# A nanobody against a DUF192 domain-containing protein

The target was a DUF192 domain-containing protein from a Candidatus Woesearchaeota archaeon.

Target sequence: MEAGLINLTQNKAIAHDFKACKSLISKARGLMFSKKRNLIFIFDKEKKISLHMLFVFFPVWAVYLDKGKKAIYKKKLYPFISCIRPEHKAKYILELVKNPAINEGDKISWQKQKLL

Starting nanobody, numbered sequentially along the chain: QVQLQESGGGLVQAGGSLRLSCAASGNIFIIIAMGWYRQAPGKERELVAGILDDGRTRYADSVKGRFTISRDNAKNTVYLQMNSLKPEDTAVYYCAVLVISPNNPYYYYEYWGQGTQVTVSS

Computed backbone of the complex, before any changes:
């Protein structure tokens, strides 16, 4: 069972491949100058986090997760569009290249990840 | 705050060269990325070239082989050498910079220049 990113509430696979970004620099670089791929940003605690799409060449779905991995905010971001700055505090942020099957309130899970 | 000083635009004949520069100053911890977008009248703003803090570069297909981006980290300045210019390169060129501020390292800040006109005549 190769489980990547899973929506536990809906019992659906969201994505099979992703990379984790834990360091400040890897999170800052994100998807800039990158090919399409899925990222999970991991923070040491819940914080208000802004995202930007400067130098990103494809649309991205951003999903903010609280410390319990519950989805609290979802938005499609377009290339060239300025950052978003939601009021929600997040411990994890998903940046996904396809519209994820995730509603606000859904519980998300993932296993083994390669650091970016 | 961060300020951007752009220079180097102007009018040039097709086949000619121009060099754009953009210097960033202010309260900066790390400049993650620098580069240029351009916008011709009636068109969407598009990426021209960018350079990351680790030296990786990216170019629009339409300028690849003709334009070269470089940065001088000591001066927080990015340069765009534009060779073999064509009339279709005519646009306002906007410097764009992504920074991390010492005061708020969890927030990434983008800054844009005022724009520099480049006009390439036949």

Every structure described here, and every gain or loss in binding, was computed rather than measured.

## The CDR3 edge and the patch around target F33 and F55

The binder mutation Y109→K was expected to strengthen the complex. Neither side chain at this CDR3 position held a steady contact with the target. Elsewhere, binder I100 gained packing against target A28, while binder Y107 lost a hydrogen bond to the backbone of target K48. The benefit may have come indirectly, through the loop's shape. This variant became the parent, the design on which further mutations were made.

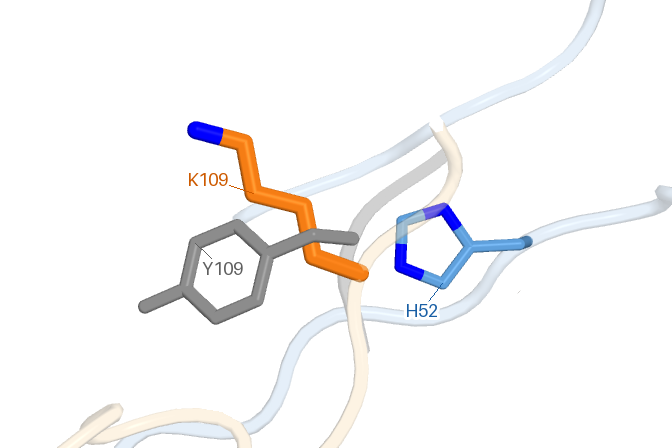
Y109→K near target H52, with the old side chain in gray, the new one in orange and target residues in blue. Dashes in these pictures mark polar contacts in a single prediction; the text follows the consensus of the predictions, so the two can differ.

Carrying L52→I in CDR2, the binder formed a weaker predicted interaction than the parent did. The leucine had packed against target M32 and F33, but the variant had no reliable pose. Isoleucine is just as hydrophobic but branches closer to the backbone, so shape probably mattered here. The parent was kept.

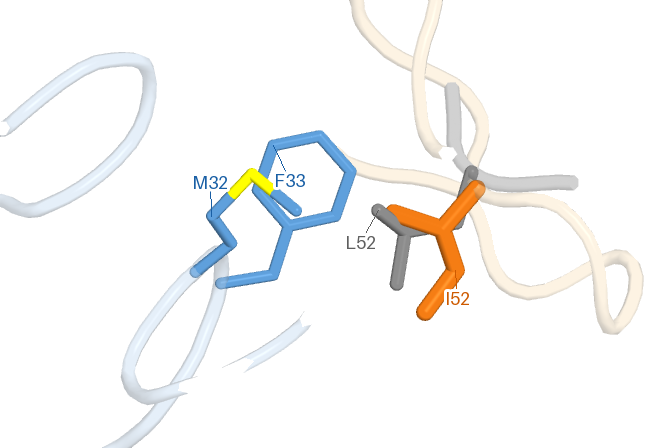
L52→I with target M32 and F33.

Swapping in G35→A in CDR1 left the nanobody a much weaker predicted binder, and the mutation was dropped. The glycine had only grazed target F55, and no dependable pose emerged with alanine. There may have been no room for even a methyl group.

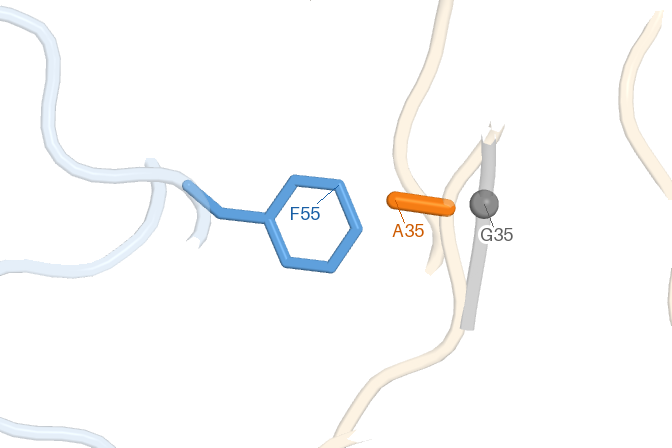
G35→A beside target F55, with the variant laid onto the earlier design's pose.

## CDR3 against the target's helix and loops

L98→A was expected to strengthen the complex greatly. The leucine had packed against target M32, whereas alanine only brushed M32 and L54. Meanwhile, binder Y107 gained packing against target K27, A28 and F41. Removing bulk plausibly let the rest of CDR3 settle more closely, a gain that can outweigh a lost local contact. This variant became the parent.

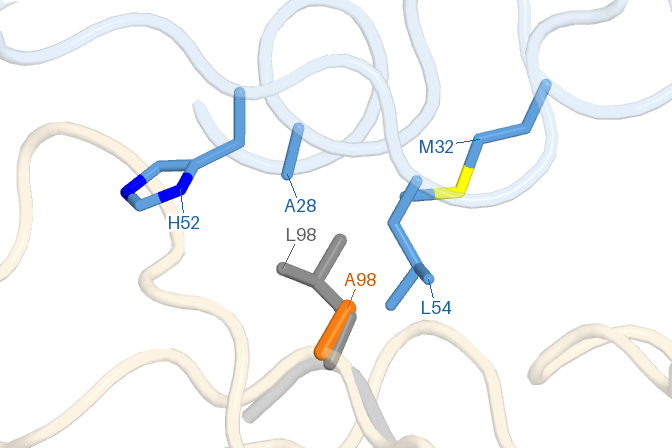
L98→A with target A28, M32, H52 and L54.

With Y107→T, the predicted interaction was weaker than the parent's. The tyrosine had lain against target K27, A28, F41, I49, S50 and L51, while threonine offered a hydrogen bond to the S50 backbone. Binder Y108 gained a backbone hydrogen bond to target H52, but these polar contacts apparently could not replace a broad aromatic surface. Y107 stayed.

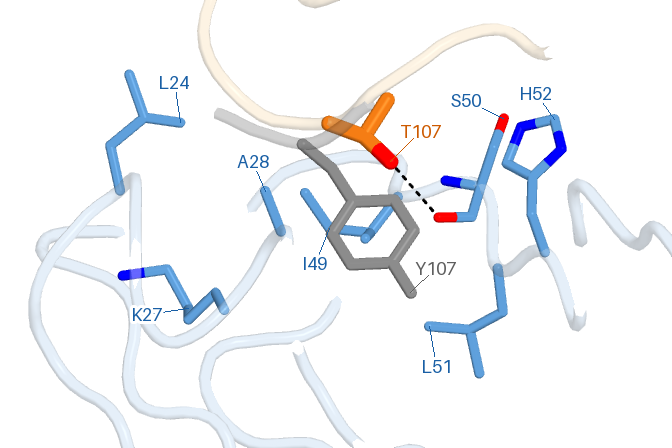
Y107→T among target L24, K27, A28, I49, S50, L51 and H52.

Introducing R58→K + I100→L + E110→P gave a weaker predicted binder. Each new residue kept its predecessor's partners on the target: F33 and F57 for position 58 in CDR2, L24 and A28 for 100, and H52 and L54 for 110. Binder Y106 gained target F43, but Y107 lost target K27, A28 and F41. No single mutation could be blamed, and the set was not kept.

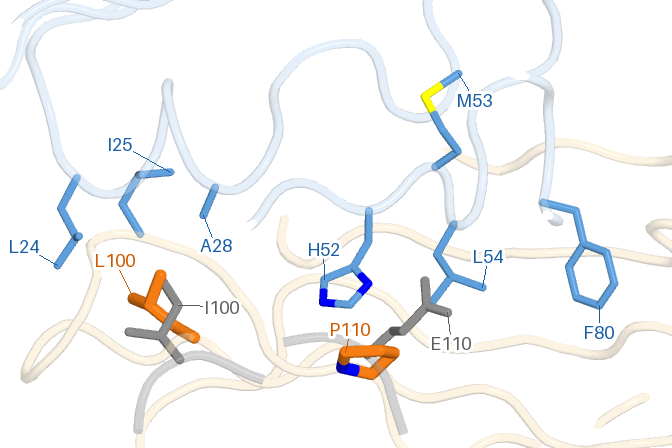
E110→P and I100→L with target L24, I25, A28, H52, M53, L54 and F80.

R58→K + I100→L + Y106→E was expected to weaken the complex. Positions 58 and 100 again kept their partners. Binder Y106 had packed against and hydrogen-bonded to target K47. Glutamate formed a salt bridge with that lysine, but also sat near the negatively charged target D44, which may have offset the attraction. Binder Y107 lost target K27 and A28, and the parent stood.

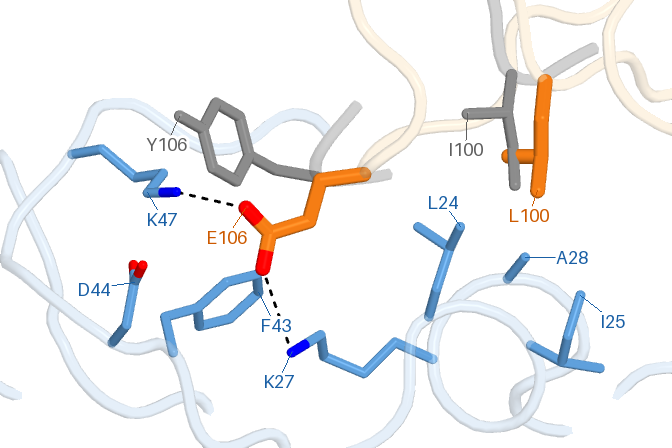
Y106→E and I100→L with target L24, I25, K27, A28, F43, D44 and K47.

Carrying I100→L + N104→D + Y106→E, the binder again formed a weaker predicted interaction. N104 had made no steady contact, and its replacement barely reached target K47. Binder E106 packed on target L24 and again lay between the opposite charges of K47 and D44. L100 kept its partners, but Y107 lost the same two contacts. The extra negative charge brought no evident rescue, and the set was dropped.

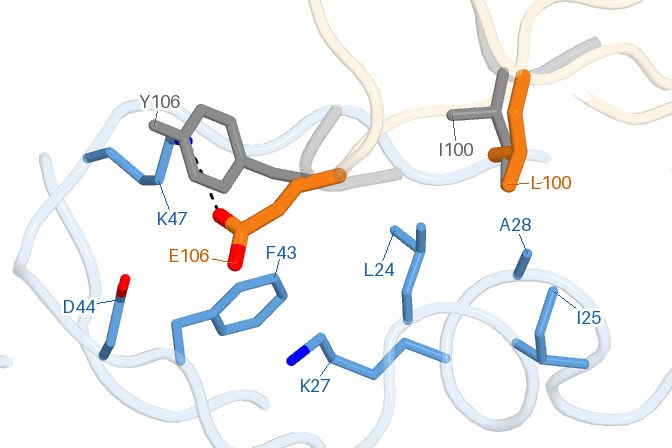
Y106→E and I100→L, from the variant also carrying N104→D, with target L24, I25, K27, A28, F43, D44 and K47.

Swapping in Y106→E alone left the nanobody a much weaker predicted binder. This time the glutamate left target K47, contacting S50 and forming a salt bridge with R85. The binder's CDR1 also lost packing, I30 from target I25 and A33 from target M32. A new salt bridge apparently did not make up for what the ring had provided, so Y106 stayed.

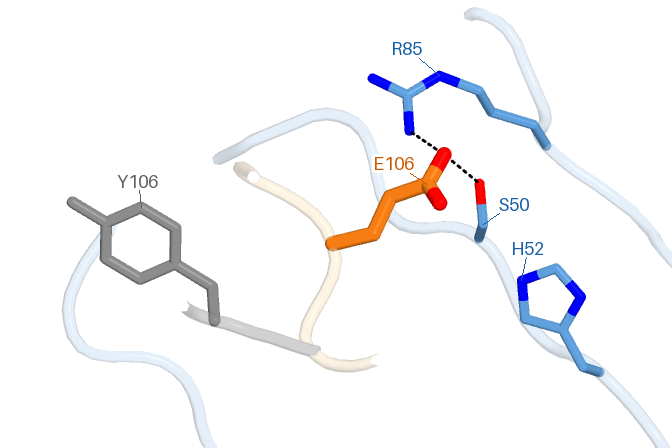
Y106→E with target S50, H52 and R85, the old binder laid onto the new pose.

## CDR1 and the middle of CDR3

A33→L in CDR1 was expected to weaken the complex severely and was not kept. The alanine had packed against target M32 and F55, and the variant could not be placed with confidence. Leucine suits hydrophobic neighbors chemically, but was probably too large for this space.

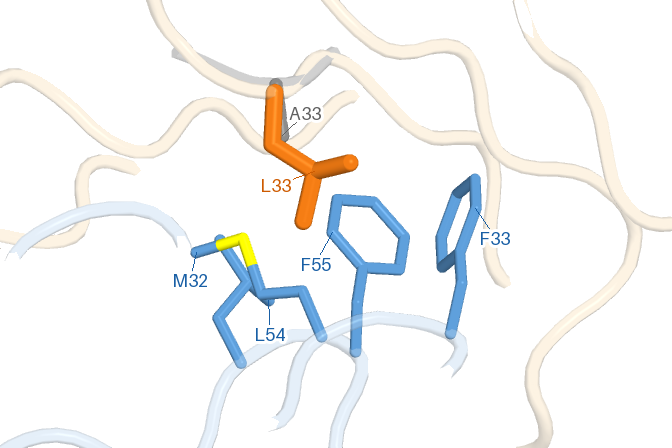
A33→L with target M32, F33, L54 and F55, the variant laid onto the earlier design's pose.

With Y106→M, the predicted interaction fell below the parent's. Methionine packed on target S50 and H52 instead of K47, and binder I30, I32 and A33 each lost a contact. Since neither an acidic nor a flexible hydrophobic replacement had helped, tyrosine's combination of ring and hydroxyl seemed to suit target K47, and it was retained.

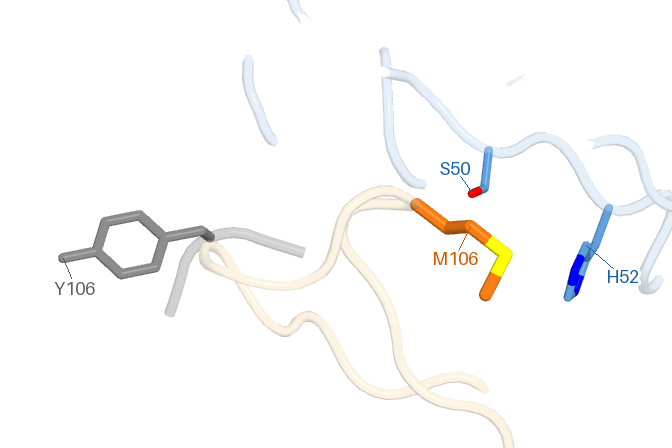
Y106→M with target S50 and H52, the old binder laid onto the new pose.

Substituting I32→T in CDR1 gave a weaker predicted binder. The isoleucine had packed against I25, A28 and R29 on the target's helix, and against M32 just beyond it. Threonine only skimmed I25, A28 and M32, probably being too small and polar to cover this surface. The parent was unchanged.

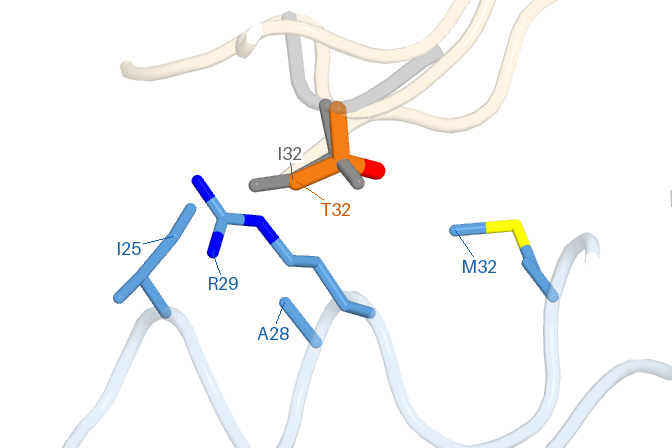
I32→T with target I25, A28, R29 and M32.

I30→F + P105→I + Y106→M was expected to weaken the complex greatly. Binder F30 had less contact with target I25 than the isoleucine had. Position 105 traded a light touch on target L24 for a backbone-to-backbone hydrogen bond with S50, which proline cannot donate, and M106 again lay on target S50 and H52. The pose shifted, and binder D54 lost its packing on target R29. Y106→M had been unfavorable alone, but the other mutations' shares could not be separated. None was kept.

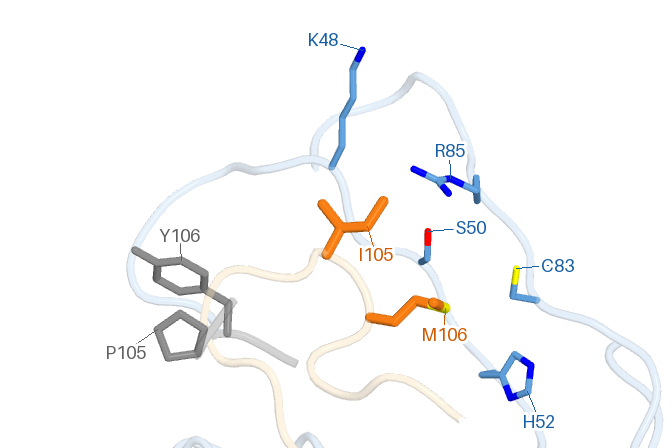
Y106→M and P105→I with target K48, S50, H52, C83 and R85, the old binder laid onto the new pose.

## The face toward target R29, F33 and F55

Carrying L52→E, the binder formed a far weaker predicted interaction and had no trustworthy pose. In the parent's arrangement, the mutation would have put a charge against hydrophobic target M32 and F33. Together with the isoleucine variant, this suggested that both leucine's shape and its nonpolar character mattered. L52 stayed.

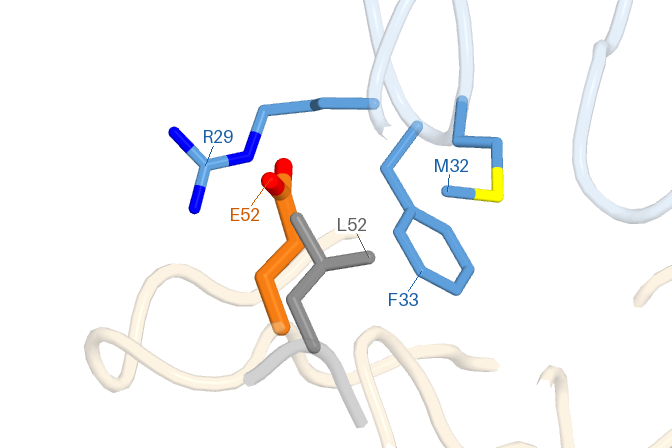
L52→E with target R29, M32 and F33.

Swapping in M34→I in CDR1 left a weaker predicted binder. Methionine had barely met target F55, and isoleucine made only glancing contact with F33 and F55. The pose moved, however, and binder I32 and A33 both lost target M32. The effect was probably indirect, through the seating of CDR1, and the mutation was dropped.

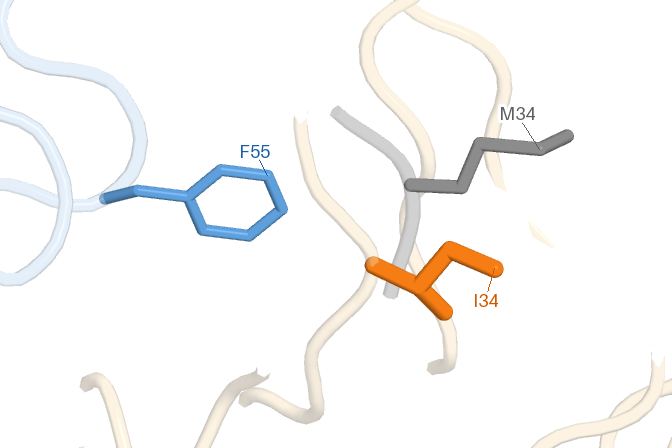
M34→I near target F55.

D54→R in CDR2 was expected to weaken the complex sharply. The aspartate had packed against target R29 and formed a salt bridge with it. Arginine instead placed one positive charge beside another, the likely cause of the loss. The binder's CDR1 also gave up contacts, and D54 was retained.

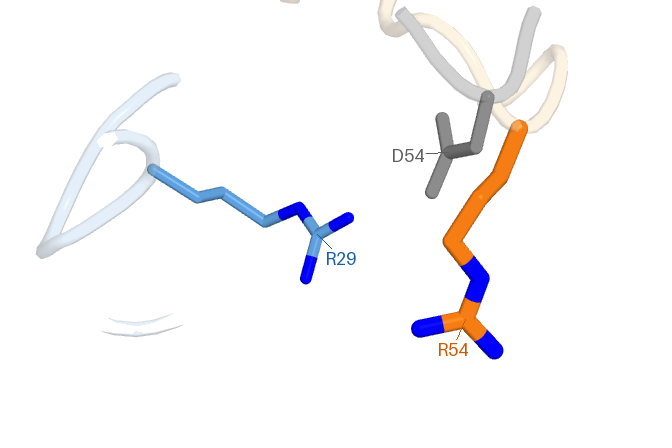
D54→R with target R29.

With I51→Y in CDR2, the predicted interaction was much weaker than the parent's, which was kept. Both side chains only grazed target F33, so their direct contacts did not explain the result. Binder A33 lost target M32, and Y107 lost target K27 and A28, perhaps because the larger ring disturbed the binder's own packing.

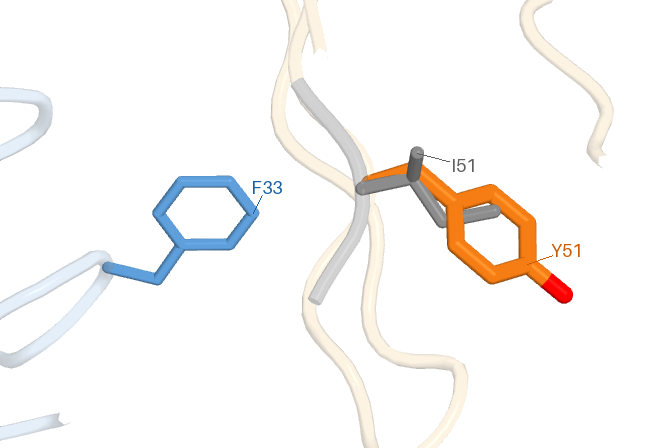
I51→Y near target F33.

## CDR3 around target H52

Introducing I100→L + Y108→T + E110→P gave a stronger predicted binder. L100 kept target L24 and A28. Y108 had packed on target A28, M32, H52 and L54 and hydrogen-bonded to the backbone of the latter two; the smaller threonine kept A28 and hydrogen-bonded to H52. P110 packed on target H52 but gave up L54, while binder A98 gained packing on target M32.

I100→L and E110→P had been unfavorable alongside R58→K, so the combination seemed to matter. A smaller residue at 108 and a rigid one at 110 may have helped the loop fit, but none of the three was tested alone. All were carried forward.

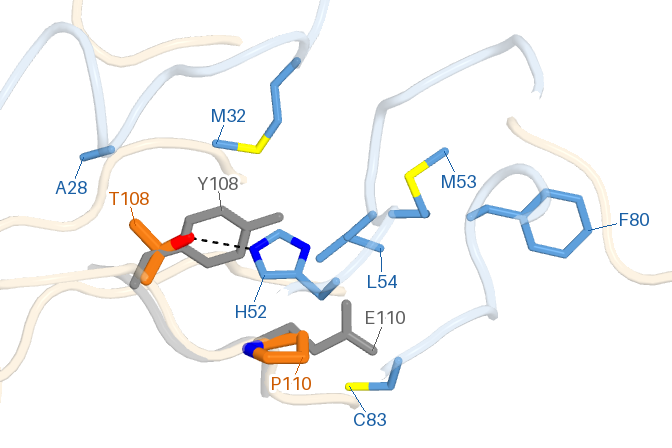
Y108→T and E110→P with target A28, M32, H52, M53, L54, F80 and C83.

## The whole interface

The best design carried L98→A + I100→L + Y108→T + Y109→K + E110→P, all in CDR3. It was predicted to bind far better than the starting nanobody, with a confidently modelled interface.

Final sequence: QVQLQESGGGLVQAGGSLRLSCAASGNIFIIIAMGWYRQAPGKERELVAGILDDGRTRYADSVKGRFTISRDNAKNTVYLQMNSLKPEDTAVYYCAVAVLSPNNPYYTKPYWGQGTQVTVSS

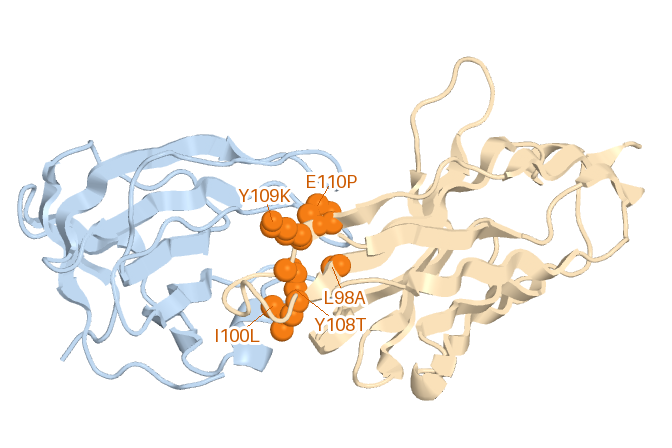
The final complex, with the target in pale blue, the binder in pale orange and side chains that differ from the start as orange spheres.

The predictions favored a close hydrophobic fit over target M32, F33, L54, F55 and F57. On the binder, this meant a sizeable nonpolar residue at 32, leucine at 52 and very small residues at 33, 35 and 98. Framework Y37, R45, L47 and W112, none of them varied, covered target L54, F55, F57 and F80. Binder D53 and D54 paired with target R29, and the charge reversal supported keeping an acid at 54.

In CDR3, the predictions favored tyrosines at 106 and 107, facing target K47, I49 and S50, and lysine over tyrosine at 109. L100, T108 and P110 were favored only as a set, against target L24, A28 and H52. They argued against added bulk at binder positions 33, 35 and 51, isoleucine at 34 or 52, an acid at 52 or 106, and a positive charge at 54.